Student: The target is a RusA family crossover junction endodeoxyribonuclease from Gammaproteobacteria: RHYISSKGTNYRKQVTDYIKQHNLDVKTTSRIKIVITANPPDKRQRDLDNLPKAVFDSLTHAEFWGDDSQIDDMRIRRGEKVAHGSLDIMIWELKNDS

The starting binder is a nanobody, numbered sequentially: QVQLQESGGGLVQAGGSLRLSCTYSGQSDSELERGWFRQAPGKERETVATIYSDGGGTQYADAVKGRFTISRDNAKDTVYLEMNSLKPEDTAVYYCASALPFPGITLYFNWGQGTQVTVSS

Co-folded model of the target and the binder:
């Protein structure tokens, strides 16, 4: 939120630093559900399919998971228009059985 | 691995109050932002309230401002949601989660099983 910046940033490095700082580089083998809500800053048309690639590559590089082949359920949807725009990403590890 | 348990949900009449608790166990990180979220049947899970790691910065969804209060006790790895003046629209499963803010992105993770809140008219 207050990390939104007009400076060029390296998402991979920022994601990696945060994942390692918080000991989340556990390289989970779980199946994964992801829901992405893109809240645009205006009503201009935007491609939704380009948004998750940088995040997924960054999570793989940071060793949060093995890679995006672990995703069993993925939803991407357009949300409400908000000032400055935002991307909300919800991640769950899925259980195989009970 | 962090595990969390929500509690305190239940059935309450409109105008009533509930207090939810979320306790983290395992390798908890007191420097993470925490939040309460809710999901009604057939609807998207939505943010209700978030709180900074030091307890100072709070954010609330417009629908709950003035009625709900988020707080945290880092010594007990617990986050609370005090809900007052409850409305039927507040009926949902409530979840707590951790948040990692990146530039332009907030990643929500470490979800519990949820606690049901039902507000009858």
């Amino acid at each position: 939120r207050h990390y939104i910046s007009s400076k060029g940033t390296n998402y991979r490095k920022q994601v990696t630093d945060y994942i390692k700082q918080h000991n989340l580089d556990v390289k989970t083998t779980s199946r994964i559900k992801i829901v992405i809500t893109a809240n645009p800053p205006d009503k201009r048309q935007r491609d939704l399919d380009n948004l998750p690639k940088a995040v997924f590559d960054s999570l793989t590089h940071a060793e949060f998971w093995g890679d995006d082949s672990q995703i069993d359920d993925m939803r991407i949807r357009r949300g409400e228009k908000v000032a400055h725009g935002s991307l909300d990403i919800m991640i769950w590890e899925l259980k195989n059985d009970s | 691995q962090v595990q969390l348990q929500e509690s305190g949900g239940g059935l309450v009449q409109a105008g009533g109050s509930l207090r939810l608790s979320c306790t983290y166990s395992g390798q908890s990180d007191s420097e993470l932002e925490r939040g309460w979220f809710r999901q009604a049947p057939g609807k998207e899970r939505e943010t209700v309230a978030t709180i900074y790691s030091d307890g100072g910065g709070t954010q609330y969804a417009d629908a709950v401002k003035g009625r709900f209060t988020i707080s945290r006790d880092n010594a007990k790895d617990t986050v609370y949601l005090e809900m007052n003046s409850l409305k039927p629209e507040d009926t949902a499963v409530y979840y707590c989660a951790s948040a990692l803010p990146f530039p332009g992105i907030t990643l929500y993770f470490n979800w519990g099983q949820g606690t049901q809140v039902t507000v009858s008219s």

Where do they meet?

Tutor: The binder's CDR3 pairs backbone to backbone with the target strand carrying Leu87, Ile89 and Ile91, and leans on a helix bearing Tyr11, Val15, Tyr18 and His22. CDR1 also reaches His22, while framework residues rest against the target's Met90 and Trp92. All structures and binding effects here are model predictions, so experiments might disagree.

Student: What would you expect p.Tyr52Arg/p.Leu107Ser to do to binding?

Tutor: Probably weaken it greatly, and no reliable pose emerges. The binder's Tyr52, in CDR2, has no stable contact to lose, whereas Leu107, in CDR3, lies against target Ile89 and Ile91. Small, polar serine would cover them poorly, though either swap could be responsible.

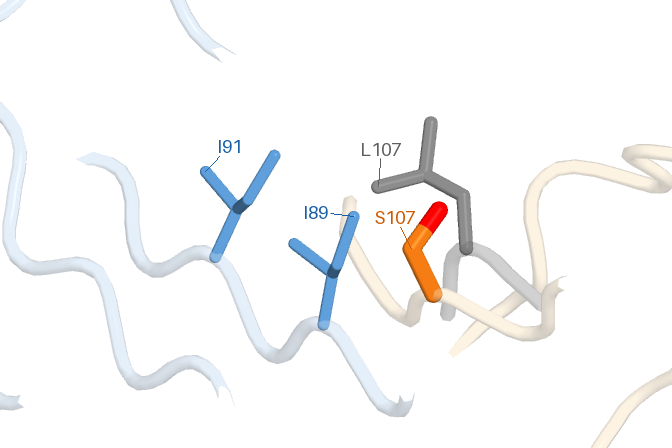
Binder swap p.Leu107Ser beside target Ile89 and Ile91, with the old side chain gray, the new one orange and target residues blue. Dashes in these pictures mark polar contacts in a single prediction; the discussion ignores those that don't recur across predictions.

Student: Can the p.Phe102Arg/p.Pro103Met variant out-bind the baseline, our best design so far?

Tutor: No, it is predicted to fall short. In CDR3, Phe102 covers target Val15 and Tyr18, but arginine finds no lasting partner. Pro103 touches target Tyr3 and Gln14, while methionine meets Asn10 in a shifted pose. Losing hydrophobic cover on the helix may contribute.

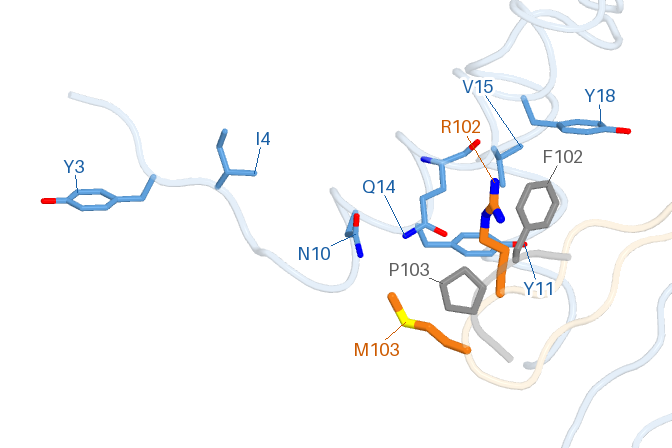
Binder swaps p.Phe102Arg/p.Pro103Met near target Tyr3, Asn10, Gln14, Val15 and Tyr18.

Student: Is p.Gly104Arg/p.Tyr108Lys bad news for binding?

Tutor: Yes, predicted binding suffers badly, with no trustworthy pose. Both positions belong to the strand pairing: Gly104 hydrogen-bonds to the backbone of target Leu87, and Tyr108 to those of Ile89 and Ile91, while also resting on Asp88 and Met90. Long, charged side chains may upset that arrangement, but their effects can't be separated.

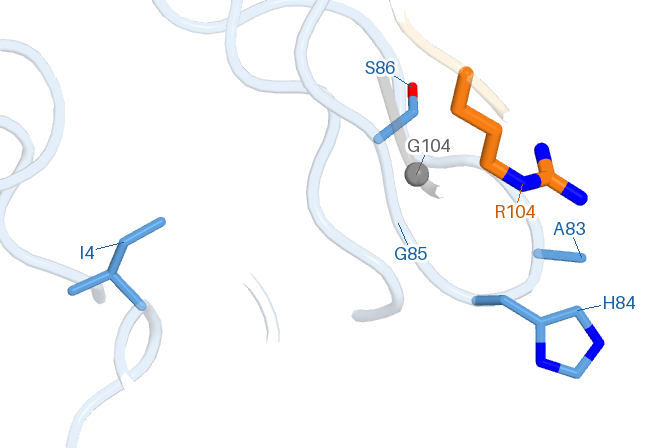
Binder swap p.Gly104Arg near target Ile4, His84, Gly85 and Ser86.

Student: Does the p.Thr50Glu variant lose affinity?

Tutor: Yes, the model has it losing affinity. Neither side chain at this CDR2 position keeps hold of the target. The binder's Asp29 stops packing against target His22, but the contacts offer no clear explanation.

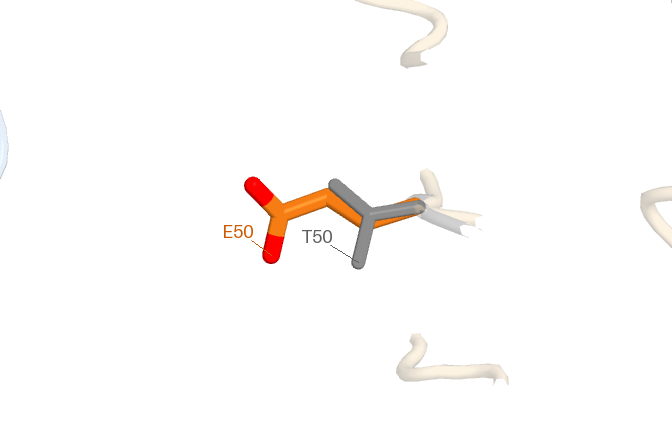
Binder swap p.Thr50Glu, with the old binder laid onto the new pose and no target residue close enough to draw.

Student: What should p.Asp29Tyr do, if anything?

Tutor: Probably next to nothing. Asp29, in CDR1, touches and hydrogen-bonds to target His22, whereas tyrosine leans on Leu24. A hydrophobic contact seems to offset the lost polar one, and the baseline keeps aspartate.

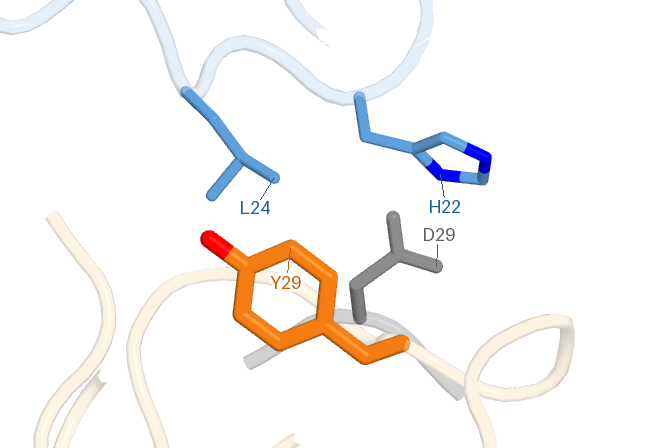
Binder swap p.Asp29Tyr beside target His22 and Leu24.

Student: Can p.Phe102Leu beat the baseline?

Tutor: Yes, it is predicted to, and it becomes the new baseline. Leucine covers target Val15 and Tyr18 just as phenylalanine does. Around it, the binder's Pro103 gains Tyr11 and Leu107 gains Phe64, while Ile105 lets go of Tyr11 and Ile89. A smaller side chain that stays hydrophobic may let the loop settle better.

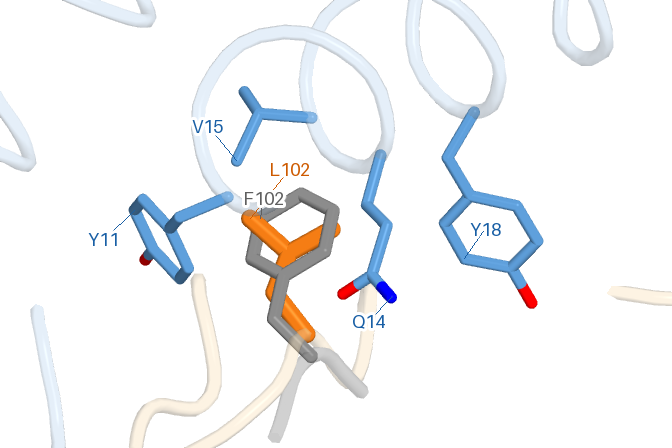
Binder swap p.Phe102Leu among target Tyr11, Gln14, Val15 and Tyr18.

Student: Does p.Ile105Phe spell trouble for binding?

Tutor: No, predicted binding rises, and the swap is carried forward. Ile105, in CDR3, touches target Val55 and Leu87. Phenylalanine keeps both and extends to Leu59 and Ile89, so its ring probably fills the hydrophobic space between helix and strand more completely. The binder's Pro103 also picks up Val15, although framework Phe37 leaves Met90.

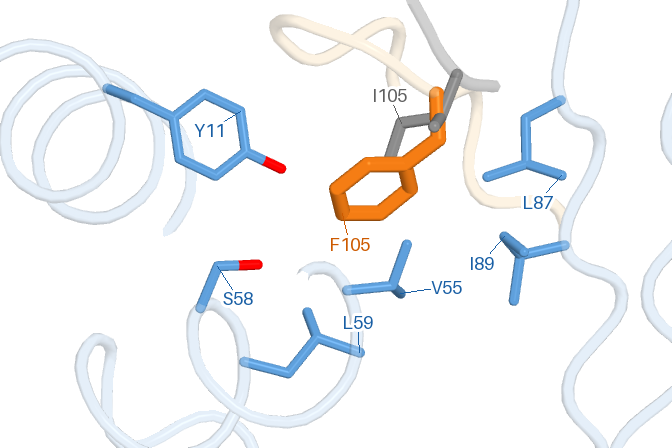
Binder swap p.Ile105Phe among target Val55, Leu59, Leu87 and Ile89.

Student: Does p.Leu100Phe cost affinity?

Tutor: Yes, computed affinity drops. Leu100, in CDR3, rests on target His22, and phenylalanine adds Tyr18 and Leu24. Other contacts rearrange, however: despite gains by binder Leu102 and Phe109, Phe105 loses Leu59, and Leu107 loses Phe64 and Ile89. Extra bulk here may unseat the loop's hydrophobic packing.

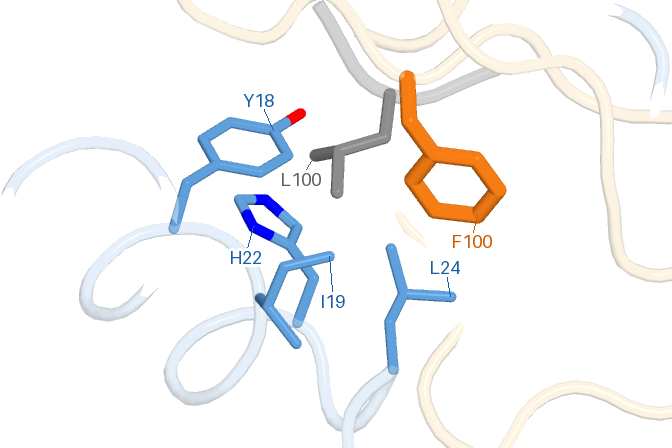
Binder swap p.Leu100Phe beside target Tyr18, His22 and Leu24.

Student: What do you expect from p.Asp29Asn/p.Leu100Gly?

Tutor: Probably weaker binding. Both original residues hold target His22, but asparagine makes no persistent contact and glycine only grazes Tyr18. Since tyrosine at 29 gives up His22 at little predicted cost, I suspect the missing leucine side chain, though this pair can't establish that.

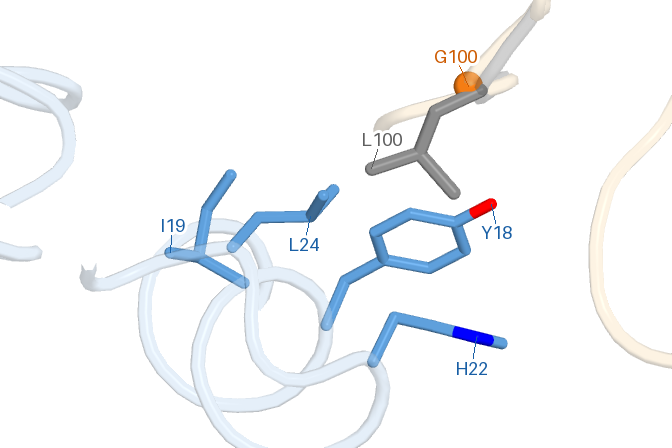
Binder swap p.Leu100Gly near target Tyr18, Ile19, His22 and Leu24.

Student: Can the p.Ser30Asp variant bind better than the baseline?

Tutor: No, the prediction is roughly a tie, so serine stays. Neither residue at this CDR1 position settles against the target, and the added charge presumably just faces solvent.

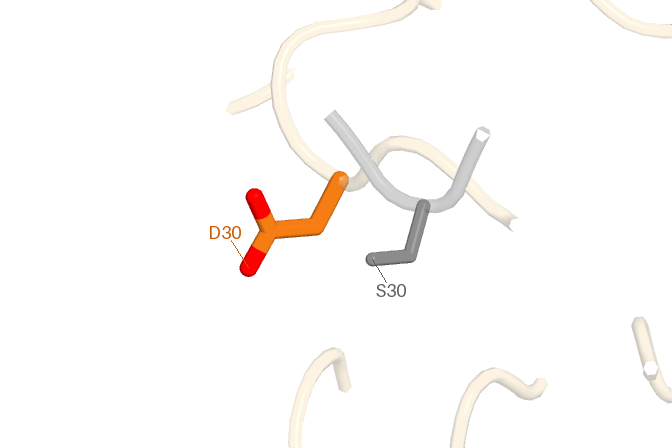
Binder swap p.Ser30Asp, with no target residue close enough to draw.

Student: Is p.Glu33Pro bad news?

Tutor: Yes, modelled binding suffers. This CDR1 position has no regular target contact before or after, yet binder Pro103 loses Val15 and Phe105 loses Leu59. Proline restricts the backbone and cannot donate a hydrogen bond, so it may disturb CDR3 indirectly.

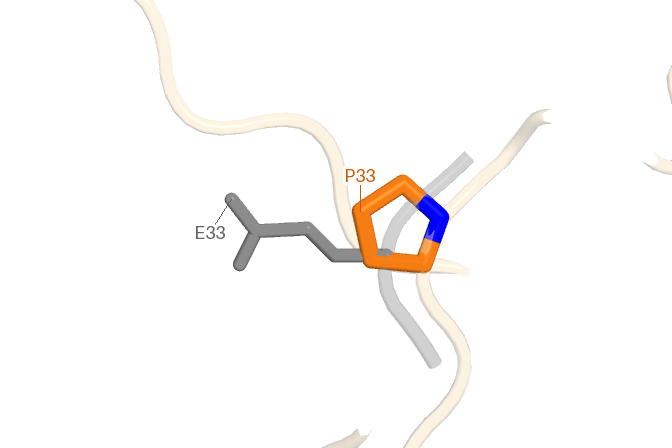
Binder swap p.Glu33Pro, with no target residue near enough to show.

Student: Does the p.Thr106Ile variant give up affinity?

Tutor: No, predicted affinity is about preserved, and the baseline keeps threonine. Both residues make the same backbone hydrogen bonds from CDR3 to target Leu87 and Ile89. Both are also beta-branched, which suits a strand and may be why they are interchangeable.

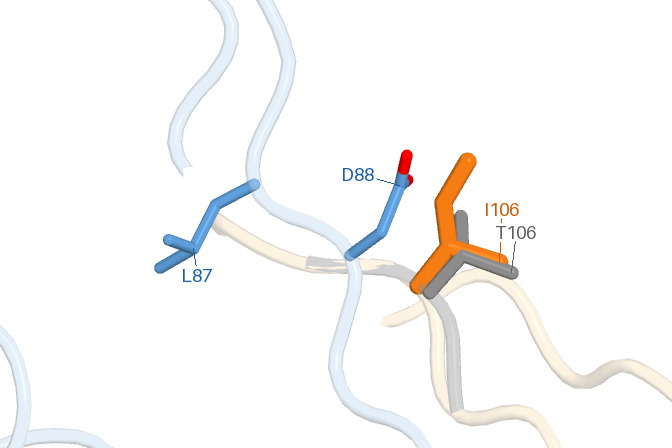
Binder swap p.Thr106Ile beside target Leu87 and Asp88.

Student: What would p.Phe105Arg do to binding strength?

Tutor: Probably weaken it. Arginine still lies along target Val55, Leu87 and Ile89, and it touches and hydrogen-bonds to Tyr11, but it misses Leu59. The binder's Leu107 also loses Phe64 and Ile91. The new bond apparently can't repay putting a charge in such hydrophobic surroundings.

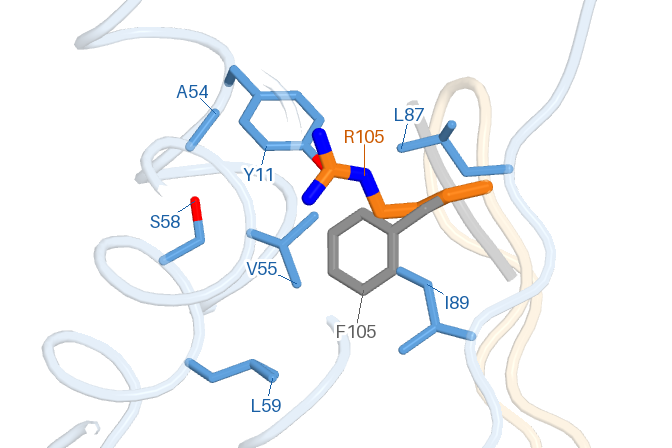
Binder swap p.Phe105Arg among target Tyr11, Val55, Leu59, Leu87 and Ile89.

Student: Can p.Leu100Arg outdo the baseline?

Tutor: No, it is predicted to fall far short. Arginine trades target His22 for Tyr18, binder Leu32 also leaves His22, and Leu107 loses Phe64 and Ile89. The rearrangement resembles the one with phenylalanine. Taken with the glycine variant, it suggests that this position suits a medium-sized, uncharged side chain.

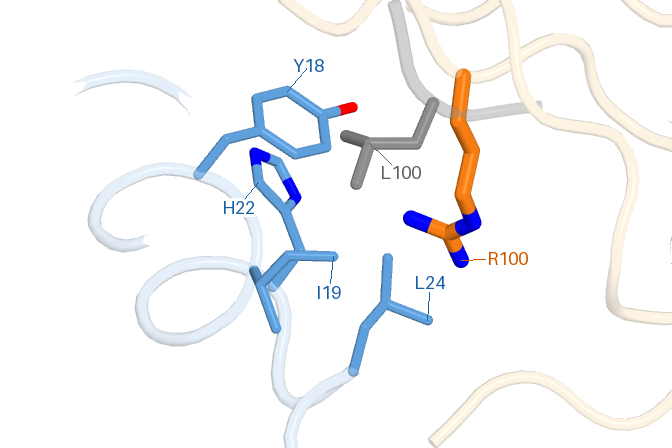
Binder swap p.Leu100Arg beside target Tyr18, His22 and Leu24.

Student: Does p.Pro103Gly/p.Gly104Tyr hurt binding?

Tutor: No, predicted binding improves, and both swaps join the baseline. Pro103 lies across target Tyr11, Gln14, Val15 and Tyr18, whereas glycine just brushes Ile4, Ser6 and Tyr11. Gly104 by now hardly meets Leu87, but tyrosine nestles against Tyr11, Ala54 and Leu87. The binder's backbone at 102 and 104 hydrogen-bonds to Tyr11, Leu102 gains Ile19, and Phe105 gains Ser58. Glycine's flexibility may let the ring turn into place, so the credit belongs to the pair.

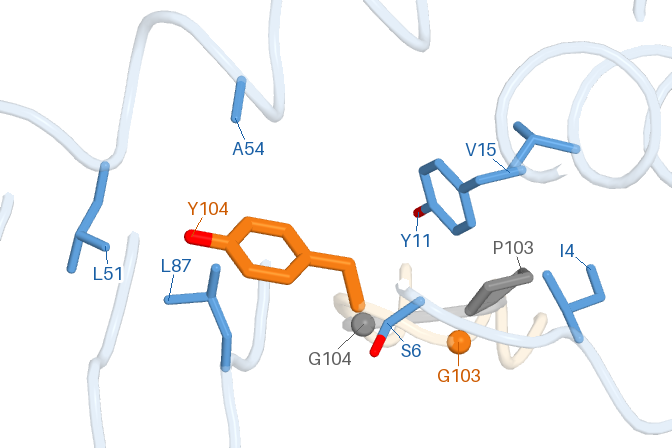
Binder swaps p.Pro103Gly/p.Gly104Tyr among target Ile4, Ser6, Tyr11, Ala54 and Leu87.

Student: Is affinity lost with p.Asp29Arg/p.Leu107Trp?

Tutor: Yes, predicted affinity falls sharply, and no dependable pose remains. In the baseline, Asp29 hydrogen-bonds to target His22, and Leu107 fits against Phe64, Ile89 and Ile91. Tryptophan may be too large for that space, although the charge reversal at 29 could also matter.

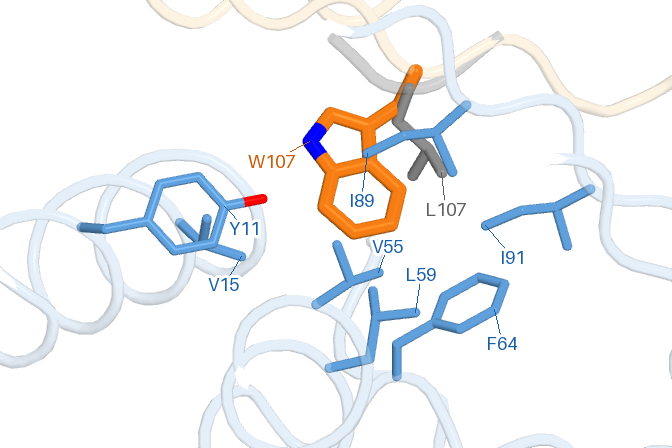
Binder swap p.Leu107Trp near target Leu59, Phe64, Ile89 and Ile91.

Student: Which design comes out best overall?

Tutor: The one carrying p.Phe102Leu/p.Pro103Gly/p.Gly104Tyr/p.Ile105Phe, with a confidently modelled interface and far better predicted binding than the start: QVQLQESGGGLVQAGGSLRLSCTYSGQSDSELERGWFRQAPGKERETVATIYSDGGGTQYADAVKGRFTISRDNAKDTVYLEMNSLKPEDTAVYYCASALPLGYFTLYFNWGQGTQVTVSS

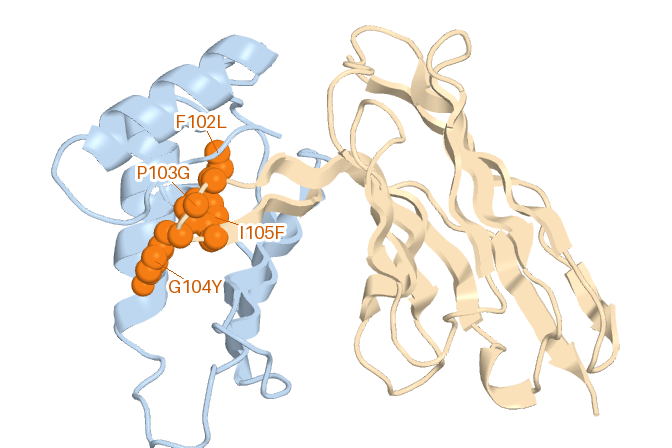
The whole final complex, with the target pale blue, the binder pale orange and side chains that differ from the start as orange spheres.

Student: So what does this target want from a binder?

Tutor: The predictions favor a CDR3 that pairs with the target's Leu87 to Ile91 strand and sets hydrophobic side chains between that strand and the helices. On the binder, that means leucine at 100 against Tyr18 and His22, leucine at 102 against Val15 and Ile19, glycine at 103 together with tyrosine at 104 by Tyr11, and phenylalanine at 105 reaching Val55 and Leu59. Threonine or isoleucine serves at 106. Leu107 and Tyr108 look worth keeping, though they only change alongside other swaps.

Around that core, binder Arg45 and Trp111 cover target Met90 and Trp92, and the final model shows salt bridges from binder Glu33 and Glu44 to target Arg1 and Arg75, respectively. Binder positions 29 and 30 allow some change.

The predictions disfavor arginine at 100 or 105, extra bulk at 100, proline at 33 and glutamate at 50. Added contacts at one position seem to be a poor bargain when they loosen the packing of the rest of the loop.